Biochemist: The target is a DUF6932 family protein from Marinomonas: MSQKETFEPLYNGGFHVKTLGQIKSELVDAFPLSQTRLILFNKFSLFLDHLINKLHVKPDTIWIDGSYTTVKENPADIDILVVFDKDSANAMSQNNQKDLKQLIANKGFSSLYSCDVYWVSKGDQEMMSYWRGWYGFDRKDNAKGIIKLTMEEPV

The starting nanobody, numbered sequentially like the target, is: QVQLAETGGGLVQPGGARTLSCAASESVDDFQISGWYRQAPGKPRELVAEIRRNGSAKYGDSLKGRFTISRDNAANTVNLQMNNLAPEDTALYYCNAVIFRDLSTYLYWGQGTQVTVSS

A model of the two together, with the target as the first chain:
Amino acid sequence: MSQKETFEPLYNGGFHVKTLGQIKSELVDAFPLSQTRLILFNKFSLFLDHLINKLHVKPDTIWIDGSYTTVKENPADIDILVVFDKDSANAMSQNNQKDLKQLIANKGFSSLYSCDVYWVSKGDQEMMSYWRGWYGFDRKDNAKGIIKLTMEEPV
Amino acid sequence: QVQLAETGGGLVQPGGARTLSCAASESVDDFQISGWYRQAPGKPRELVAEIRRNGSAKYGDSLKGRFTISRDNAANTVNLQMNNLAPEDTALYYCNAVIFRDLSTYLYWGQGTQVTVSS
Repeated sequence: MSQKETFEPLYNGGFHVKTLGQIKSELVDAFPLSQTRLILFNKFSLFLDHLINKLHVKPDTIWIDGSYTTVKENPADIDILVVFDKDSANAMSQNNQKDLKQLIANKGFSSLYSCDVYWVSKGDQEMMSYWRGWYGFDRKDNAKGIIKLTMEEPV
Repeated sequence: QVQLAETGGGLVQPGGARTLSCAASESVDDFQISGWYRQAPGKPRELVAEIRRNGSAKYGDSLKGRFTISRDNAANTVNLQMNNLAPEDTALYYCNAVIFRDLSTYLYWGQGTQVTVSS
């Protein structure tokens, strides 16, 4: 497999807390010639609505990374890490647990929502460290910023 | 309860090439991370290569350019192509996989396959 082209990150190393409105402004509106960024943002919003509003899952944290957070004009998807609280999810109704399991398992997330979603249980420090290393550096080991999504608007 | 079975090990001449395959009992499309590790006698286990579900790969520091990891969805394997092998590549090679299921992360290891590079 050939190496993919590396694009300059939009954000300096470390975490950058952003609302959906800030993500739209900085990653969609700032790219007026992009043919993919608005569509990806809308599909990502539908993914969040499905997870949070329809299934009532309260993720501990959501990270956004990949080429969507670089200068690439037309990224193909959005890379997402979702951290779940297993105990909270096990307290859900049986129907919602079943739907969540189908959402996690065996489902073209990249087809339906154009998101490449990775999942981590809350408290799994090894997997959190692994993904921090993957998302926090580009293919040339330069520091790369990671977006942490917040649903709260800035004051 | 995922089972991983490595094949392709054996004796190889210096400068030679070899492909290791890791056959899985479940779809490799469901693995969030797949990887190859190795352990030489008296040394700690070390990363050789990892591949995420989206095809992005990461390699151990001294292994870039000689080794390539890939997934073969049709054969349901995770493969490691090794080129320009040297005696220091002699080790027991393990594949592993990380699966998220039932809101938990599960890590599975294969039994390992021996690669021996002799002079």

Structural biologist: All structures and outcomes here are computed predictions, not measurements.

Biochemist: Take Arg52 to Lys with Arg53 to Ser, in CDR2. Arg52 pairs with target Asp79 beside Tyr118, Trp131 and Trp134; Arg53 contacts target Val117 and Tyr118.

Structural biologist: This variant ranks higher and becomes the baseline. Lys52 keeps the salt bridge and aromatic contacts, while Ser53 hydrogen-bonds to Tyr118. Smaller side chains may fit more easily, though neither swap is isolated.

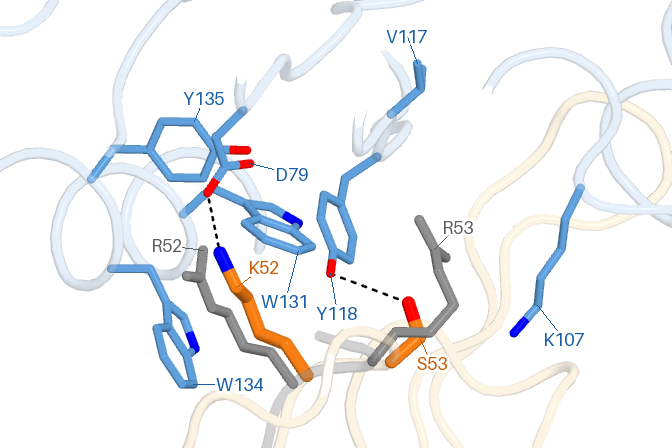
Arg52 to Lys and Arg53 to Ser near target Asp79 and Tyr118, with old side chains gray, new ones orange and target residues blue. In every panel, a dashed line is a polar contact in that particular model; the text goes by what most predictions agree on, which may be fewer bonds.

Biochemist: What about Ser56 to Asp with Thr105 to Ile? Ser56 grazes target Trp134 and Arg139; Thr105, in CDR3, hydrogen-bonds to target Ser121 and touches Met127.

Structural biologist: Computed binding drops sharply. Asp56 pairs with target Lys4 and Arg139 but approaches the like-charged Asp79. Ile105 finds hydrophobic contacts but loses the Ser121 bonds. Either cost could matter.

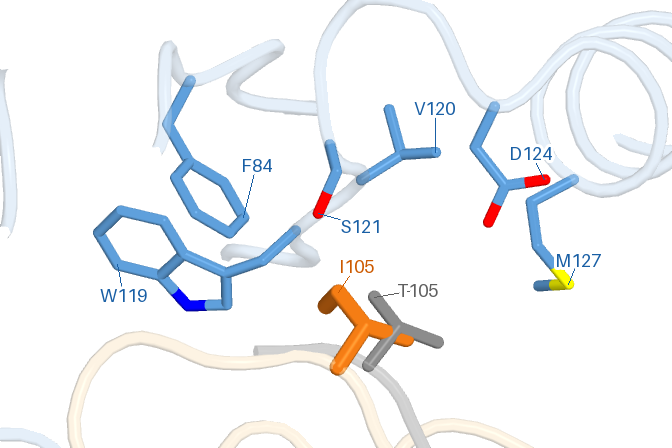
Thr105 to Ile near target Val120, Ser121 and Met127.

Biochemist: And Ile33 to Phe with Leu103 to Thr? Ile33, in CDR1, rests against target Tyr130 and Trp131; Leu103 against target Phe84, Leu100 and Lys101.

Structural biologist: The calculation disfavors it. Phe33 adds target Met127, but Thr103 loses Leu100 and Lys101. A small polar residue may suit that largely hydrophobic patch poorly.

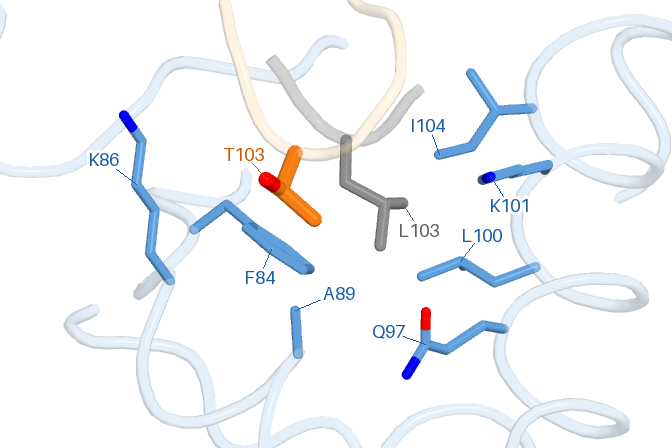
Leu103 to Thr near target Phe84, Ala89 and Leu100.

Biochemist: Suppose Lys52 goes back to Arg, with Phe100 to Ile. Lys52 pairs with target Asp79; Phe100 nestles among target Phe84, Ile104, Trp119 and Val120.

Structural biologist: That ranks far lower, with no reliable binding arrangement. Arginine was accommodated in the starting design, so I suspect the lost ring at 100.

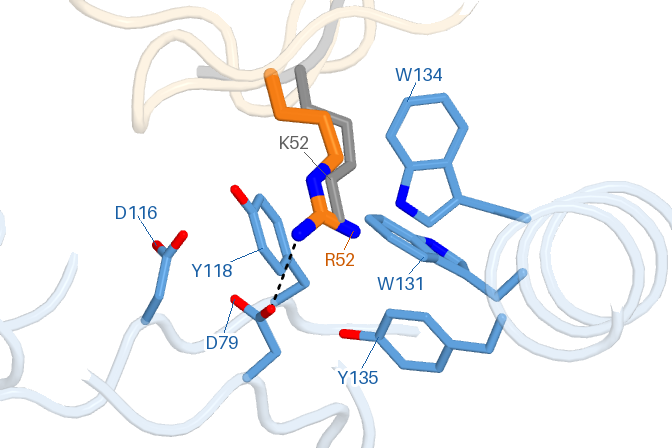
Lys52 to Arg near target Asp79, Tyr118 and Trp134.

Biochemist: How about Asp29 to Ser with Asn54 to Gly? Asp29's backbone bonds to target Lys107; Asn54 bonds to target Tyr118 through backbone and side chain.

Structural biologist: The pair is predicted to be neutral, so the baseline stays. Both backbone bonds survive, suggesting these side chains contribute little.

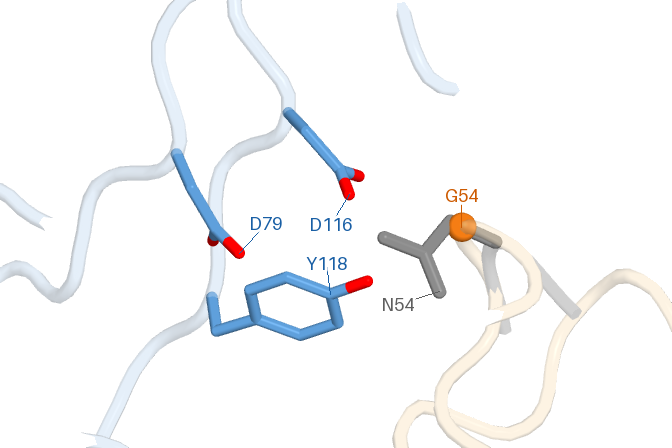
Asn54 to Gly near target Asp116 and Tyr118.

Biochemist: What does Ile33 to Arg do, where isoleucine meets target Tyr130 and Trp131?

Structural biologist: It is predicted to be severely deleterious, and the complex can't be modelled with confidence. A long, charged side chain probably fits badly against those rings.

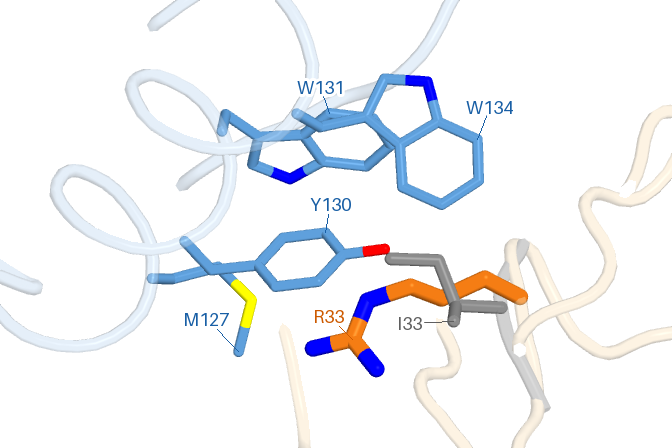
Ile33 to Arg near target Tyr130 and Trp131.

Biochemist: Consider Asp102 to Tyr with Leu103 to Arg. Asp102 only brushes target Lys101, and Leu103 lies on the Phe84 and Leu100 patch.

Structural biologist: The calculation strongly disfavors this variant. Tyr102 leans on Lys101, while Arg103 leaves Leu100 for target Lys86 and Asn90. Binder Thr105 also loses bonds to target Ser121. The new contacts apparently can't compensate.

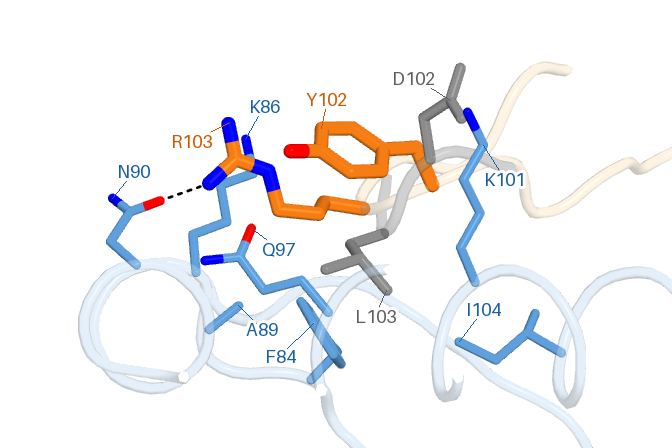
Asp102 to Tyr and Leu103 to Arg near target Phe84, Asn90 and Lys101.

Biochemist: And Phe100 to Leu with Leu103 to Ile? Both original residues touch target Phe84, among other hydrophobic neighbors.

Structural biologist: Computed binding goes down steeply. Neither replacement reaches Phe84, and Leu100 on the binder also loses target Val120. Shape seems to matter as well as hydrophobicity.

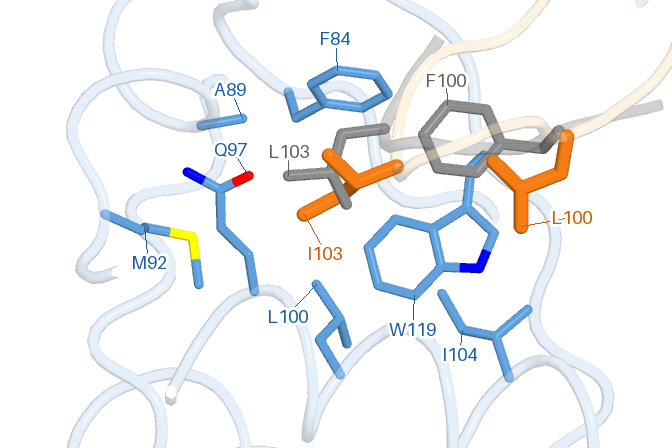
Phe100 to Leu and Leu103 to Ile near target Phe84, Ile104 and Trp119.

Biochemist: What about Leu103 to Arg alone, replacing the contact with target Phe84, Leu100 and Lys101?

Structural biologist: It ranks far lower, without a dependable docking position. So arginine is enough to do the damage, plausibly by bringing positive charge to a hydrophobic patch flanked by lysines.

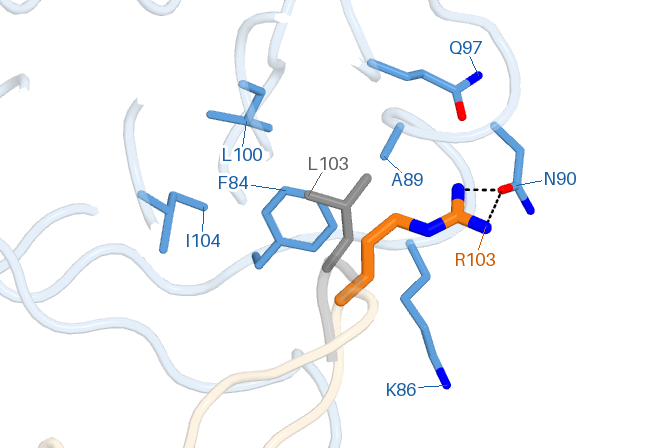
Leu103 to Arg near target Phe84, Lys86 and Leu100.

Biochemist: And Leu103 to Phe, against those same target residues?

Structural biologist: That is predicted to boost binding, and becomes the baseline. Phe103 keeps leucine's partners and adds target Ala89 and Gln97, while binder Asp102 pairs with target Lys101. The broader ring probably fills the patch better.

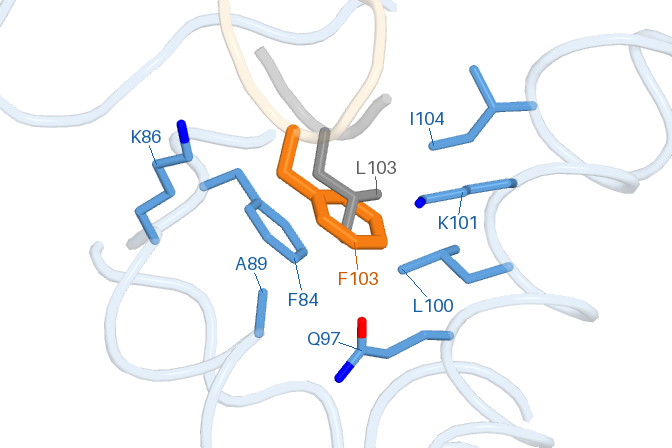
Leu103 to Phe near target Phe84, Ala89, Gln97 and Leu100.

Biochemist: Take Asp102 to Glu with Thr105 to Ile. Asp102 has that salt bridge; Thr105 bonds to target Ser121 and touches Met127.

Structural biologist: Computed binding goes down. Glu102 preserves the bridge, while Ile105 meets target Val120 and Met127 but loses Ser121. Both variants with Ile105 lose those bonds and rank lower, which is suggestive, though each includes another swap.

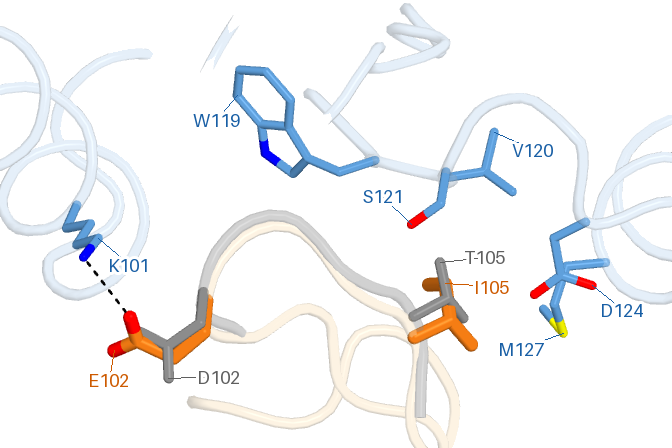
Asp102 to Glu and Thr105 to Ile near target Lys101, Ser121 and Met127.

Biochemist: What of Lys52 to Tyr? In this baseline, the lysine lies against target Tyr118, Trp131 and Trp134.

Structural biologist: The swap is predicted to diminish binding. Tyr52 keeps those neighbors and adds a hydrogen bond to target Tyr130, so the contacts don't explain it. Losing positive charge near target Asp79 might.

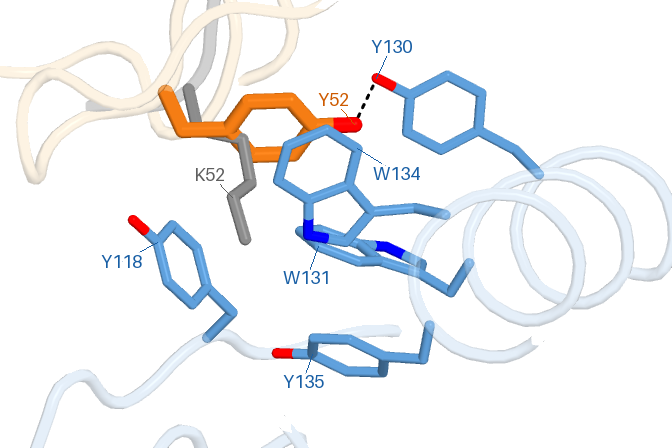
Lys52 to Tyr near target Tyr118, Tyr130 and Trp134.

Biochemist: How about Ile33 to Val with Asn54 to Gly? Ile33 touches target Tyr130 and Trp131; Asn54 now bonds to target Asp116 and Tyr118.

Structural biologist: The calculation favors this variant, making it the baseline. Val33 keeps both rings, and Gly54 keeps the backbone bond to Tyr118. Binder Lys52 regains target Asp79, and Glu50 meets target Trp134. Trimming may let the loops settle, but neither swap is tested alone.

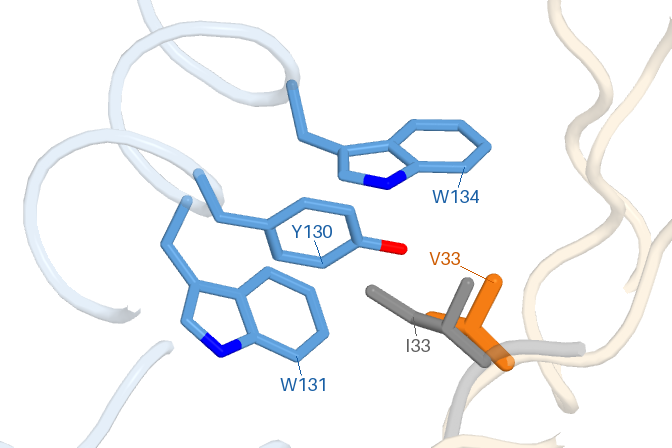
Ile33 to Val near target Tyr130, Trp131 and Trp134.

Biochemist: And Asp102 to Asn, where aspartate pairs with target Lys101?

Structural biologist: Computed binding is essentially unchanged, and Asp102 stays. Asn102 hardly reaches the lysine, so that salt bridge seems to be worth little.

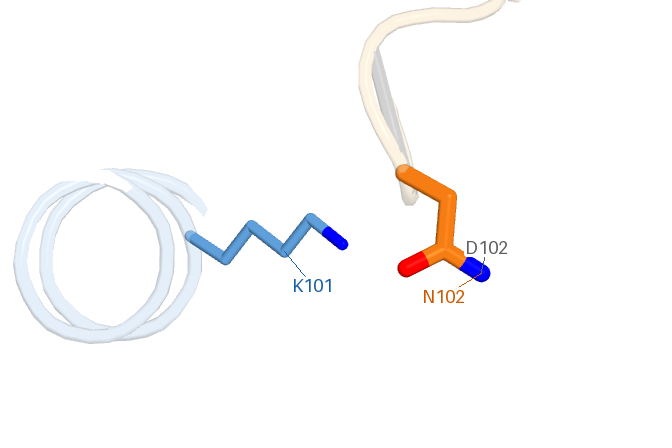
Asp102 to Asn beside target Lys101.

Biochemist: Consider Lys52 to Trp with Phe103 to Leu. Lys52 contacts target Asp79, Tyr118 and Trp134; Phe103 covers target Phe84, Ala89, Leu100 and Lys101.

Structural biologist: It ranks far lower, with no trustworthy arrangement. Leucine was accommodated earlier, so bulky, uncharged Trp52 is the likelier cause, though undoing Phe103 probably costs something too.

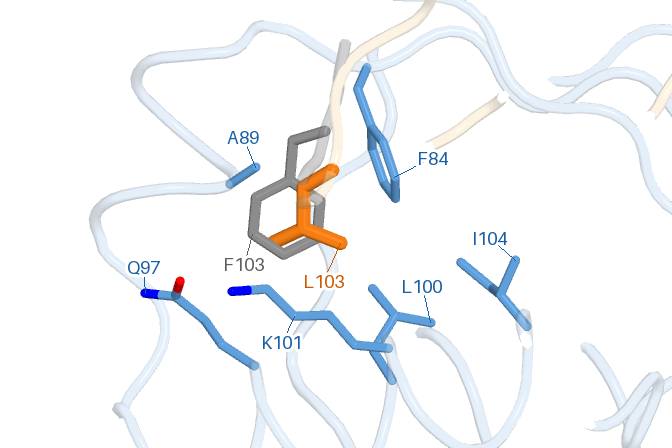
Phe103 to Leu near target Phe84, Ala89 and Leu100.

Biochemist: Which design comes out best overall?

Structural biologist: The one carrying Val33, Lys52, Ser53, Gly54 and Phe103. It ranks far above the start, with a confidently predicted interface: QVQLAETGGGLVQPGGARTLSCAASESVDDFQVSGWYRQAPGKPRELVAEIKSGGSAKYGDSLKGRFTISRDNAANTVNLQMNNLAPEDTALYYCNAVIFRDFSTYLYWGQGTQVTVSS

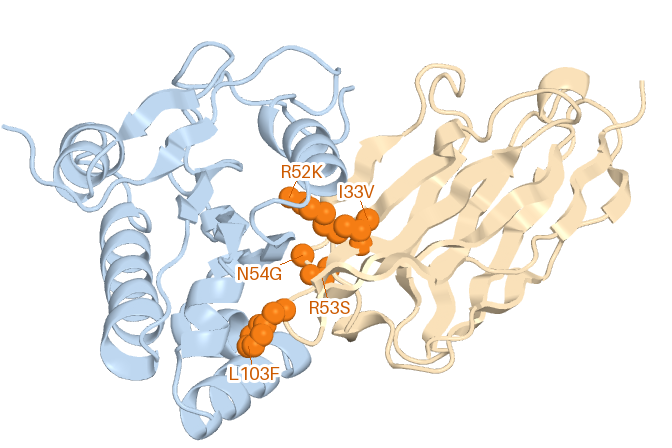
The final complex, target pale blue and binder pale orange, with side chains that differ from the start as orange spheres.

Biochemist: So what does this target want from a binder?

Structural biologist: The predictions favor phenylalanines at binder positions 100 and 103, covering the hydrophobic surface around target Phe84, Leu100 and Trp119. They favor lysine at 52, reaching target Asp79 past aromatic rings, and a compact hydrophobic residue at 33 against target Tyr130 and Trp131. Small residues at 53 and 54 suffice to hydrogen-bond with target Tyr118, and the charge at 102 looks optional.

The clearest things to avoid are arginine at 33 or 103 and tyrosine at 52. Tryptophan at 52, aliphatic residues at 100 and isoleucine at 105 also look unfavorable, though that evidence comes only from paired swaps.